# Redesigning a minibinder for a FixJ family response regulator

The target is a FixJ family two-component response regulator from Povalibacter, or possibly one domain of it.

Target sequence: MADRGRIVIVEDDPGLNQAVLRLLQAAGFEAVGFDTATAALADQSARKTACLVVDVHLADMTGYEFLHRLSLAGPLPPVIIVTAHDNASSRRQAQSIGAAEYLTKPFPGRLLVDAVKRIVTESSAKS

Starting binder sequence: QPRKLTPEEKKIYNKYMDAALDEAEKIIKSNLTPKEKAEAVRKLIKELAKKVQPFGPEYYDYAIAMLQGFLELIKEEQ

Backbone model:
Amino acid sequence: MADRGRIVIVEDDPGLNQAVLRLLQAAGFEAVGFDTATAALADQSARKTACLVVDVHLADMTGYEFLHRLSLAGPLPPVIIVTAHDNASSRRQAQSIGAAEYLTKPFPGRLLVDAVKRIVTESSAKS
Amino acid sequence: QPRKLTPEEKKIYNKYMDAALDEAEKIIKSNLTPKEKAEAVRKLIKELAKKVQPFGPEYYDYAIAMLQGFLELIKEEQ
Repeated sequence: MADRGRIVIVEDDPGLNQAVLRLLQAAGFEAVGFDTATAALADQSARKTACLVVDVHLADMTGYEFLHRLSLAGPLPPVIIVTAHDNASSRRQAQSIGAAEYLTKPFPGRLLVDAVKRIVTESSAKS
Repeated sequence: QPRKLTPEEKKIYNKYMDAALDEAEKIIKSNLTPKEKAEAVRKLIKELAKKVQPFGPEYYDYAIAMLQGFLELIKEEQ
């Protein structure tokens, strides 16, 4: 219940992690950032989130491997994929996991906030 | 083609970003009018742009794009 508006960010670049975290907090969301996929997997909050923001390139594994491991424990929450390296393979993987949004770096902060708002609103309306 | 920053450059870049994000959050939470907040954020963007320009266009564009997100939040208050 407390996590219905919480957003989880998994991003190993500390500057981007902080920028996304602070922007979402300023937009009124509870948000938490993890700098490794391993930390996010251990904390379980990634499964109980209203929206996951996941970088494809993480230091310890790919964002897609992270999502695969997370999916073994239950259905994924809505996912926003973030990538510096847009290509057909990455887009197919995002489609395969049913990602709600796919953002190419650098992206406007407004696009991220709007995507999160839409995803959180759609999740609430369908319950 | 993005320039790879040295560890020292990355620390400085992140310090500038953190300071700008701190200031933007303070502006958003302040008792200023939306017009005053927007002017303050625009000034902050100009100041940040000067500091991050030496890191190259990808880092410059990223920094500006993130701070512009705060400007859009202010526009929603109107």

All structures and outcomes here are computed predictions, plausible but never checked by measurement.

## 1. Positions 22 and 25

The first candidate changes D to A at position 22 and E to D at position 25, and it ranks lower than the starting design. That design remains the reference, meaning the best so far and the base for the next candidate.

Both original residues sit on binder helix 1 and form salt bridges with target R22. Alanine removes a charge, aspartate shortens the reach of the other, and the candidate has no reliable bound pose. Poorer pairing with the arginine is a plausible cause, but the two substitutions cannot be judged separately.

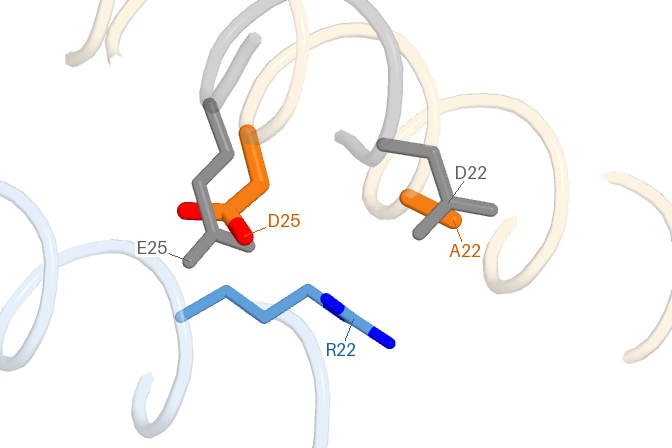
D to A at position 22 and E to D at position 25 beside target R22, with old side chains in gray, new ones in orange and target residues in blue. The close-ups each come from a single predicted structure, whose polar contacts are dashed; a bond that most other predictions lack is treated as absent in the text.

## 2. Position 21

Changing L to Q at position 21 is predicted to impair binding. In the reference, this helix 1 leucine rests against target A19 and R22, whereas with glutamine the binder cannot be placed with confidence. A polar amide is probably a poor partner for an alanine methyl group and the hydrocarbon stem of an arginine. L21 stays.

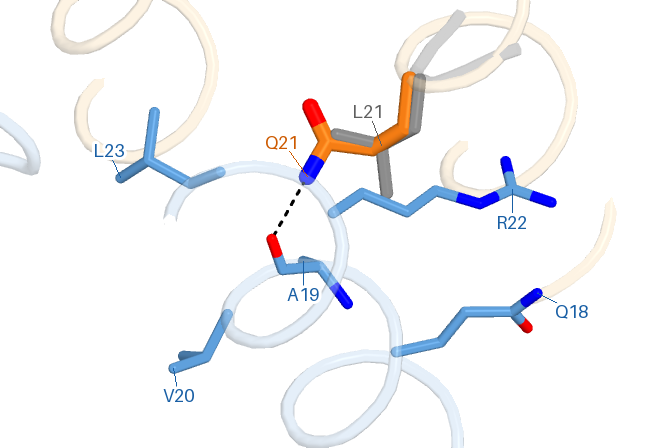
L to Q at position 21, with target Q18, A19, V20, R22 and L23.

## 3. Positions 66 and 72

Together, M to L at position 66 and E to R at position 72 are expected to hurt. On binder helix 3, M66 contacts target A19 and F107, while E72 lies against target R110. Leucine may fit less well than flexible methionine, and arginine may be repelled by R110. The candidate's docking is too uncertain to tell which matters, and neither substitution is kept.

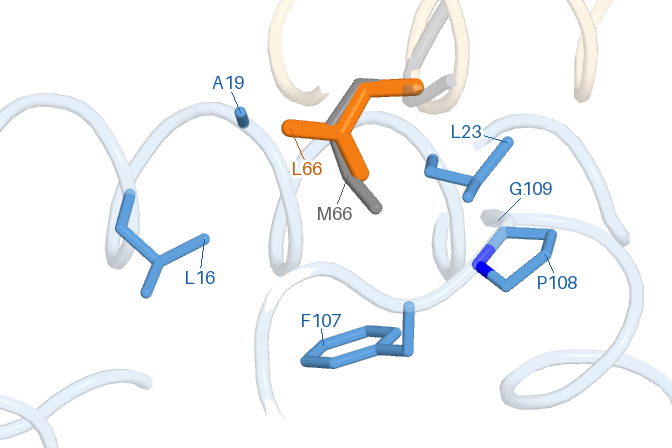
M to L at position 66, with target L16, A19, L23, F107, P108 and G109.

## 4. Position 69

G to I at position 69 is predicted to be damaging. This helix 3 glycine only grazes target L23, G109 and R110, which can look like room for a larger residue. With isoleucine, however, no convincing complex emerges. The helix may pass too close to the target to accept a bulky, branched side chain, and the reference keeps its glycine.

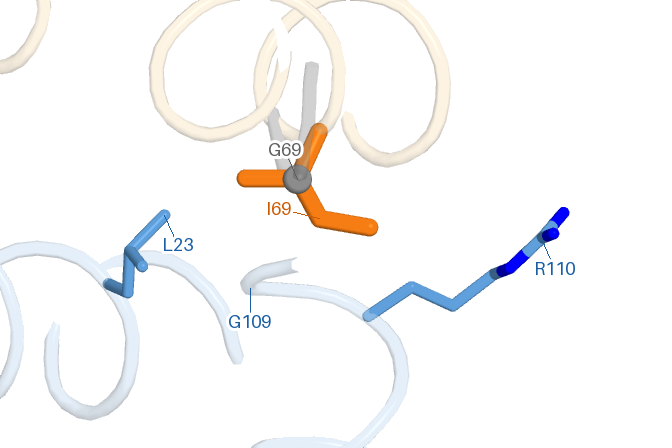
G to I at position 69, near target L23, G109 and R110.

## 5. Position 73

The candidate with L to W at position 73 ranks lower and is dropped. The leucine, on helix 3, sits against target A26 and A27, and the tryptophan version has no dependable binding geometry. Adjacent alanines on a helix offer a shallow nonpolar surface, so the likely trouble is a lack of space for the large indole ring.

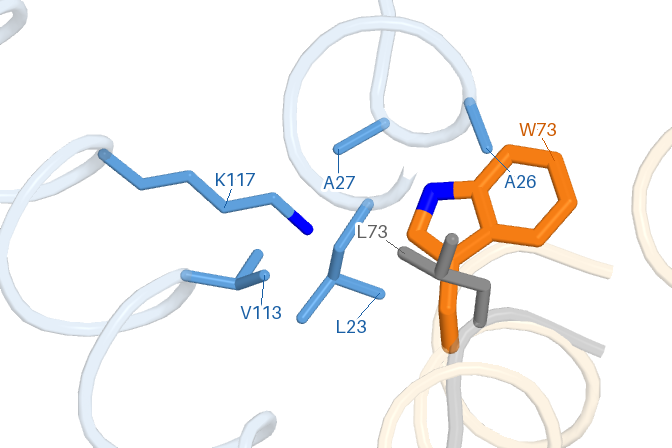
L to W at position 73, with the candidate overlaid on the reference pose near target L23, A26, A27, V113 and K117.

## 6. Position 70

Substituting F to I at position 70 is predicted to diminish binding. From helix 3, the phenylalanine spans target R22, L23 and A26, and without it the binder's placement becomes uncertain. Isoleucine is also hydrophobic, which suggests that the ring's reach and flat shape matter here. F70 is retained.

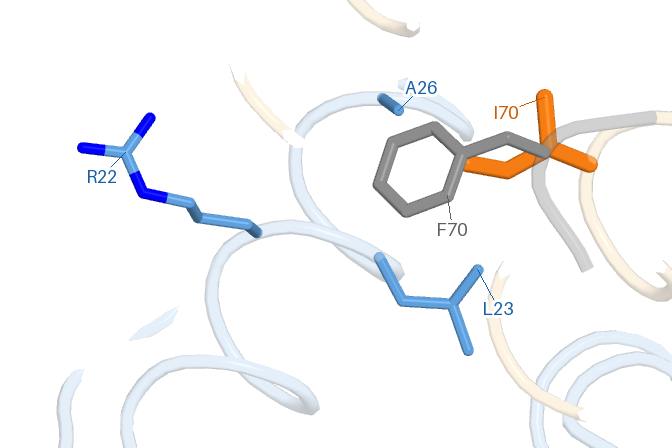
F to I at position 70, facing target R22, L23 and A26.

## 7. Position 72

E to L at position 72 is expected to hurt, so the starting design is still the reference. Glutamate lies along target R110, and leucine would offer that positive side chain neither an opposite charge nor a hydrogen bond acceptor. This points to a preference for polarity, although there is no trustworthy pose in which to check the new contacts.

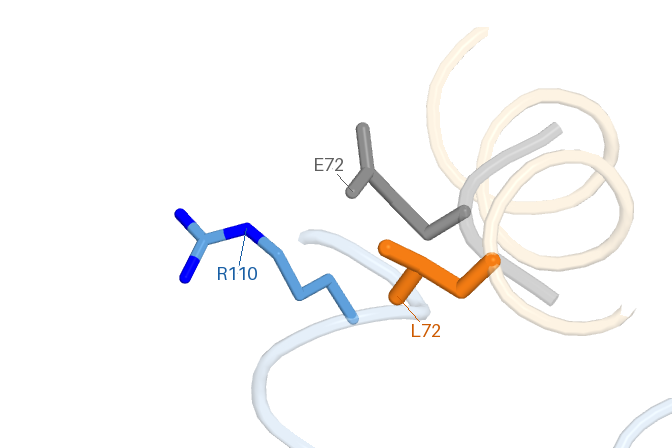
E to L at position 72, next to target R110.

## 8. Positions 17 and 22

Combining M to F at position 17 with D to T at position 22 is predicted to improve binding. On helix 1, M17 has no consistent contact with the target, but F17 settles against target G15 and A19. Binder T22 replaces the aspartate's salt bridge to target R22 with a hydrogen bond, and binder D18 gains a salt bridge to the same arginine.

Glycine and alanine leave a helix surface open for a flat ring to cover, and the arginine still has polar partners. Either feature could explain the gain, so the credit belongs to the pair. Both substitutions enter the reference.

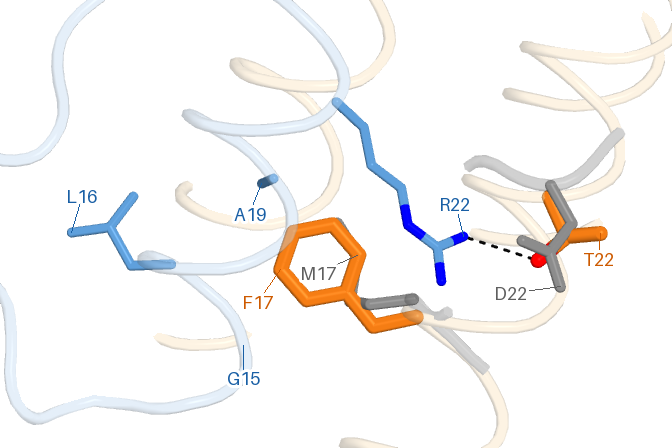
M to F at position 17 and D to T at position 22, with target G15, L16, A19 and R22.

## 9. Position 72

On its own, E to R at position 72 ranks lower than the new reference. There, the glutamate both touches target R110 and forms a salt bridge with it. Arginine still touches R110 but bridges to target D114, and binder F70 loses its contact with target R22. The new salt bridge apparently does not make up for those losses and for putting like charges side by side. The substitution is discarded.

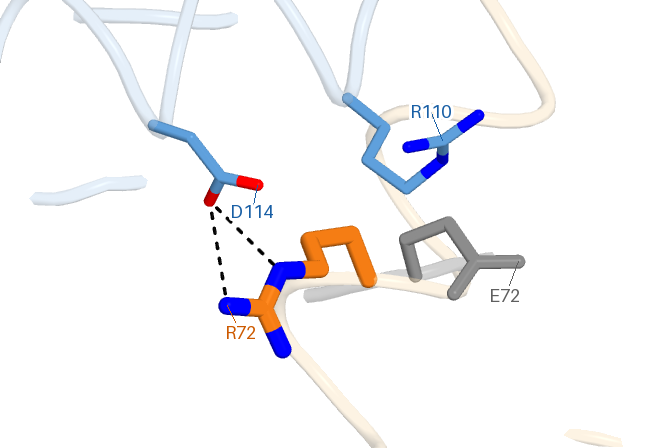
E to R at position 72, with target R110 and D114.

## 10. Position 72

E to D at position 72 is predicted to be advantageous and is carried forward. Aspartate stays against target R110, though the salt bridge is absent in this model, and elsewhere binder K10 gains a salt bridge to target D13. The local contacts do not explain the gain. One possibility is that a shorter side chain lets the whole binder seat a little differently.

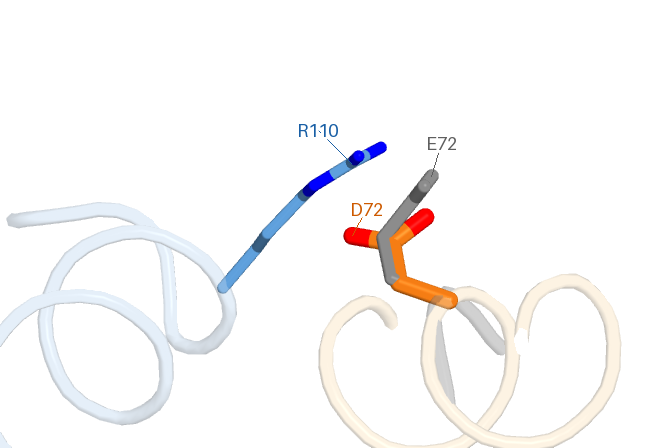
E to D at position 72, beside target R110.

## 11. Position 65

A to G at position 65 is predicted to boost binding, and this candidate becomes the reference. Both residues make the same hydrogen bond from the backbone of helix 3 to the backbone of target G109, so the contacts give no clear reason. Glycine usually costs helix stability, but removing the methyl group may ease the close approach to this target loop.

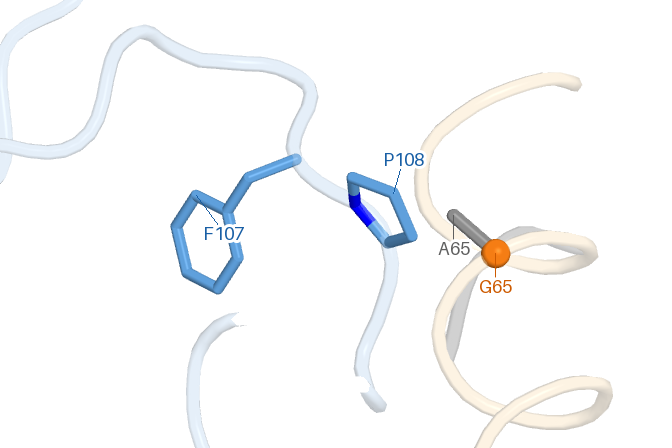
A to G at position 65, near target F107 and P108.

## 12. Position 58

With E to F at position 58, the candidate ranks higher. The glutamate, early in helix 3, makes no lasting contact with the target. Phenylalanine reaches target K105 and P106, and binder Y62 adds a contact with target F107. A proline ring and a lysine's carbon chain are good partners for an aromatic side chain, so the benefit probably comes from burying more of this loop. F58 joins the reference.

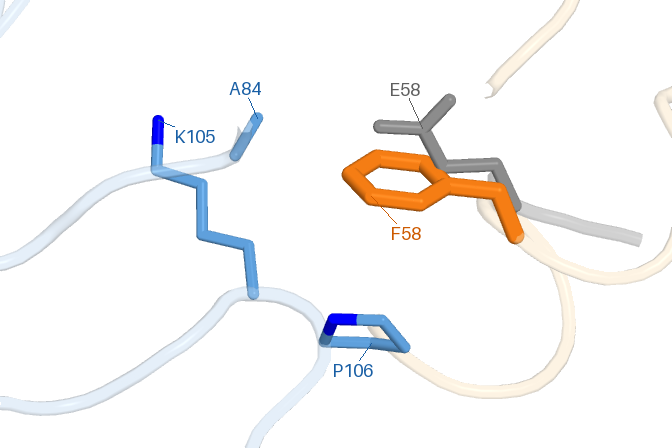
E to F at position 58, with target A84, K105 and P106.

## 13. Position 1

Q to T at position 1 is predicted to be tolerated, with no real change in rank. The glutamine, in the loop at the binder's N terminus, only brushes target H85, and threonine has no regular partner. Such a marginal contact seems to contribute little, and the reference is unchanged.

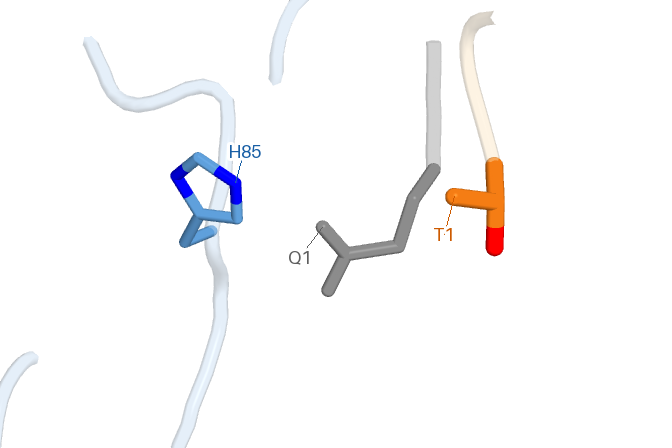
Q to T at position 1, with target H85.

## 14. Position 62

Y to Q at position 62 is expected to help. The tyrosine on helix 3 contacts target L16, K105, P106 and F107. Glutamine gives up K105, keeps the others and adds a hydrogen bond to the backbone of F107. Elsewhere, binder L21 now reaches target Q18, binder F58 reaches target A84 and binder M66 reaches target L16, while a backbone hydrogen bond between binder D18 and target R22 disappears.

Loops often leave backbone groups available for hydrogen bonding. A slimmer side chain that satisfies one may also let its neighbors draw closer, which would fit the added packing. Q62 is adopted.

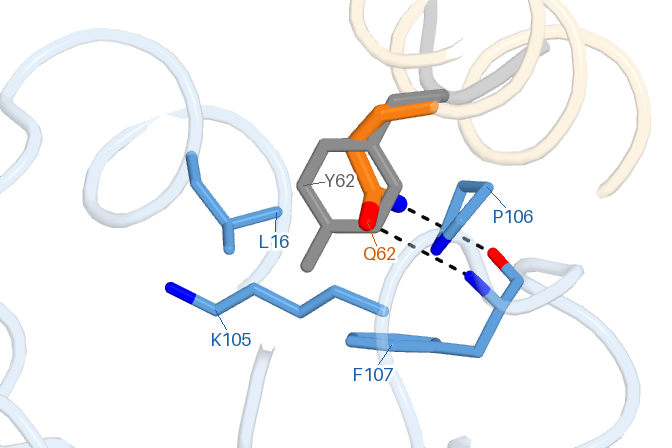
Y to Q at position 62, among target L16, K105, P106 and F107.

## 15. Position 35

K to A at position 35 ranks about level with the reference and is not taken up. The position is on helix 2, and neither lysine nor alanine engages the target consistently, which fits the neutral result.

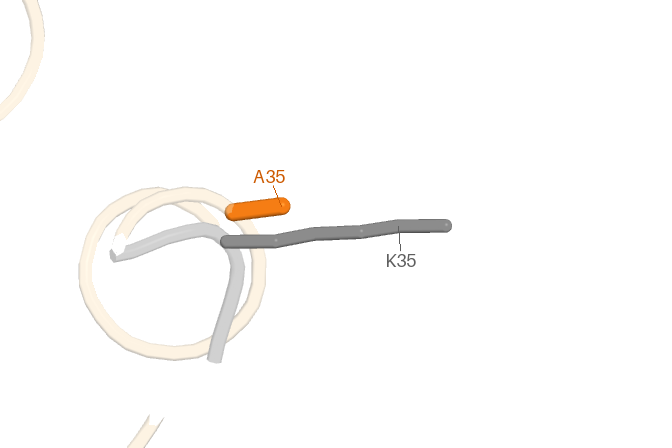
K to A at position 35, with no target residue near enough to draw.

## 16. Position 66

M to I at position 66 is predicted to leave binding about the same. Methionine now contacts target L16, A19, V20, L23 and F107, whereas isoleucine retains only A19. The contact of binder L21 with target Q18 also goes, as does a salt bridge that binder D72 makes with target R110 in the current reference. These losses make the even result hard to explain, a reminder that contacts alone do not settle rank. M66 stays.

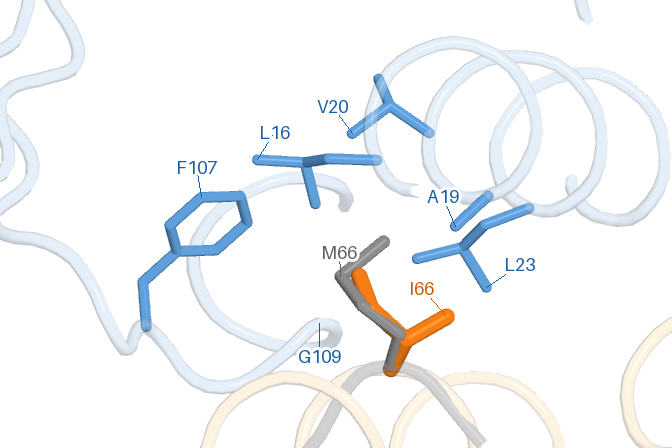
M to I at position 66, with target L16, A19, V20, L23, F107 and G109.

## 17. Positions 2 and 35

Pairing P to I at position 2 with K to A at position 35 is predicted to be neutral. In the N-terminal loop, proline has no stable target contact and isoleucine just skims target A84 and H85. Position 35 again stays out of the interface. So light a touch appears to add little, and neither substitution is carried forward.

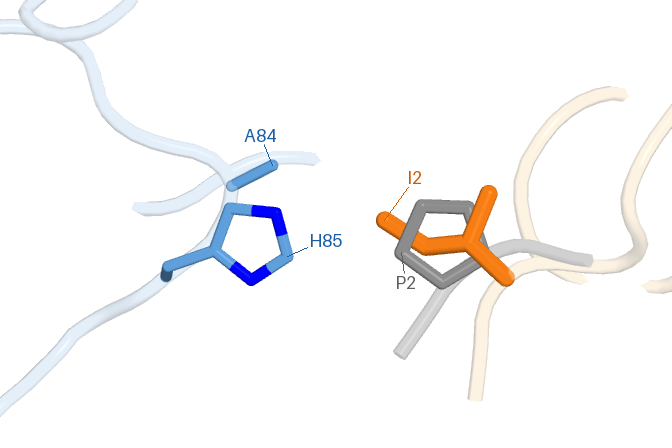
P to I at position 2, near target A84 and H85.

## 18. Positions 14 and 72

N to D at position 14 together with D to S at position 72 is predicted to be tolerated, ranking about equal to the reference, which stands. On helix 1, N14 lightly touches target D13, P14 and G15, and aspartate puts a negative charge close to that of D13. Serine still contacts target R110 but cannot form the salt bridge. Binder L21 loses target Q18, and binder E76 loses both its salt bridge with target K117 and its unfavorable closeness to target D114. The effects may be small or may cancel; this pair cannot distinguish the two cases.

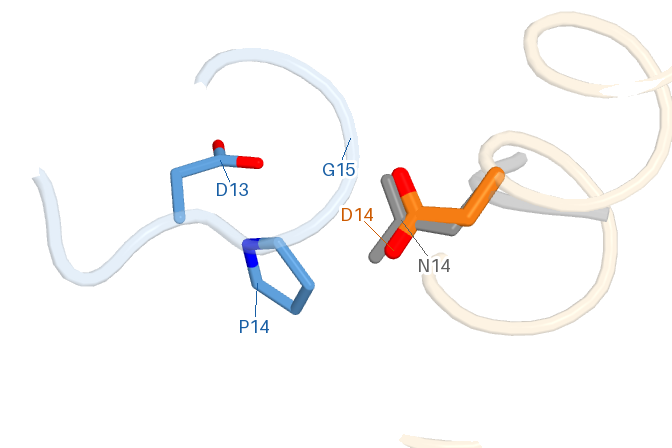
N to D at position 14, with target D13, P14 and G15.

## The resulting design

The best design overall is candidate 14, which ranks far higher than the start and has a confidently predicted interface. It carries M to F at position 17, D to T at position 22, E to F at position 58, Y to Q at position 62, A to G at position 65 and E to D at position 72.

Final binder sequence: QPRKLTPEEKKIYNKYFDAALTEAEKIIKSNLTPKEKAEAVRKLIKELAKKVQPFGPFYYDQAIGMLQGFLDLIKEEQ

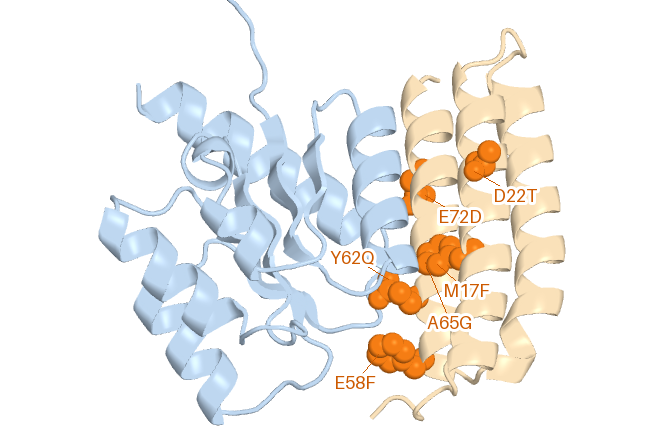
The whole final complex, with the target in pale blue, the binder in pale orange and side chains that differ from the start as orange spheres.

## What this target wants from a binder

The predictions favor nonpolar coverage of the target helix from G15 to A27, supplied by binder F17, L21, M66, F70 and L73. Shape matters as well as hydrophobicity: isoleucine is tolerated at position 66, but glutamine at 21, isoleucine at 70 and tryptophan at 73 are disfavored in the starting design.

Along the target stretch from K105 to G109, they favor an aromatic ring at binder position 58, a glutamine at 62 that can hydrogen bond to the backbone, and glycine at 65. Nearby position 69 also does better with glycine than with bulky isoleucine.

The target's charged residues are best met with polar partners. Binder D18, T22 and E25 surround target R22, and trimming positions 22 and 25 together is expected to hurt. Beside target R110, binder position 72 appears to suit a short polar residue: aspartate ranks above glutamate, serine is tolerated as part of a pair, and leucine and arginine are choices to avoid. Binder K10 and E76 add modelled salt bridges to target D13 and K117, though neither is tested directly. The substitutions tried at binder positions 1, 2 and 35 make little predicted difference, so the interface rests on helices 1 and 3.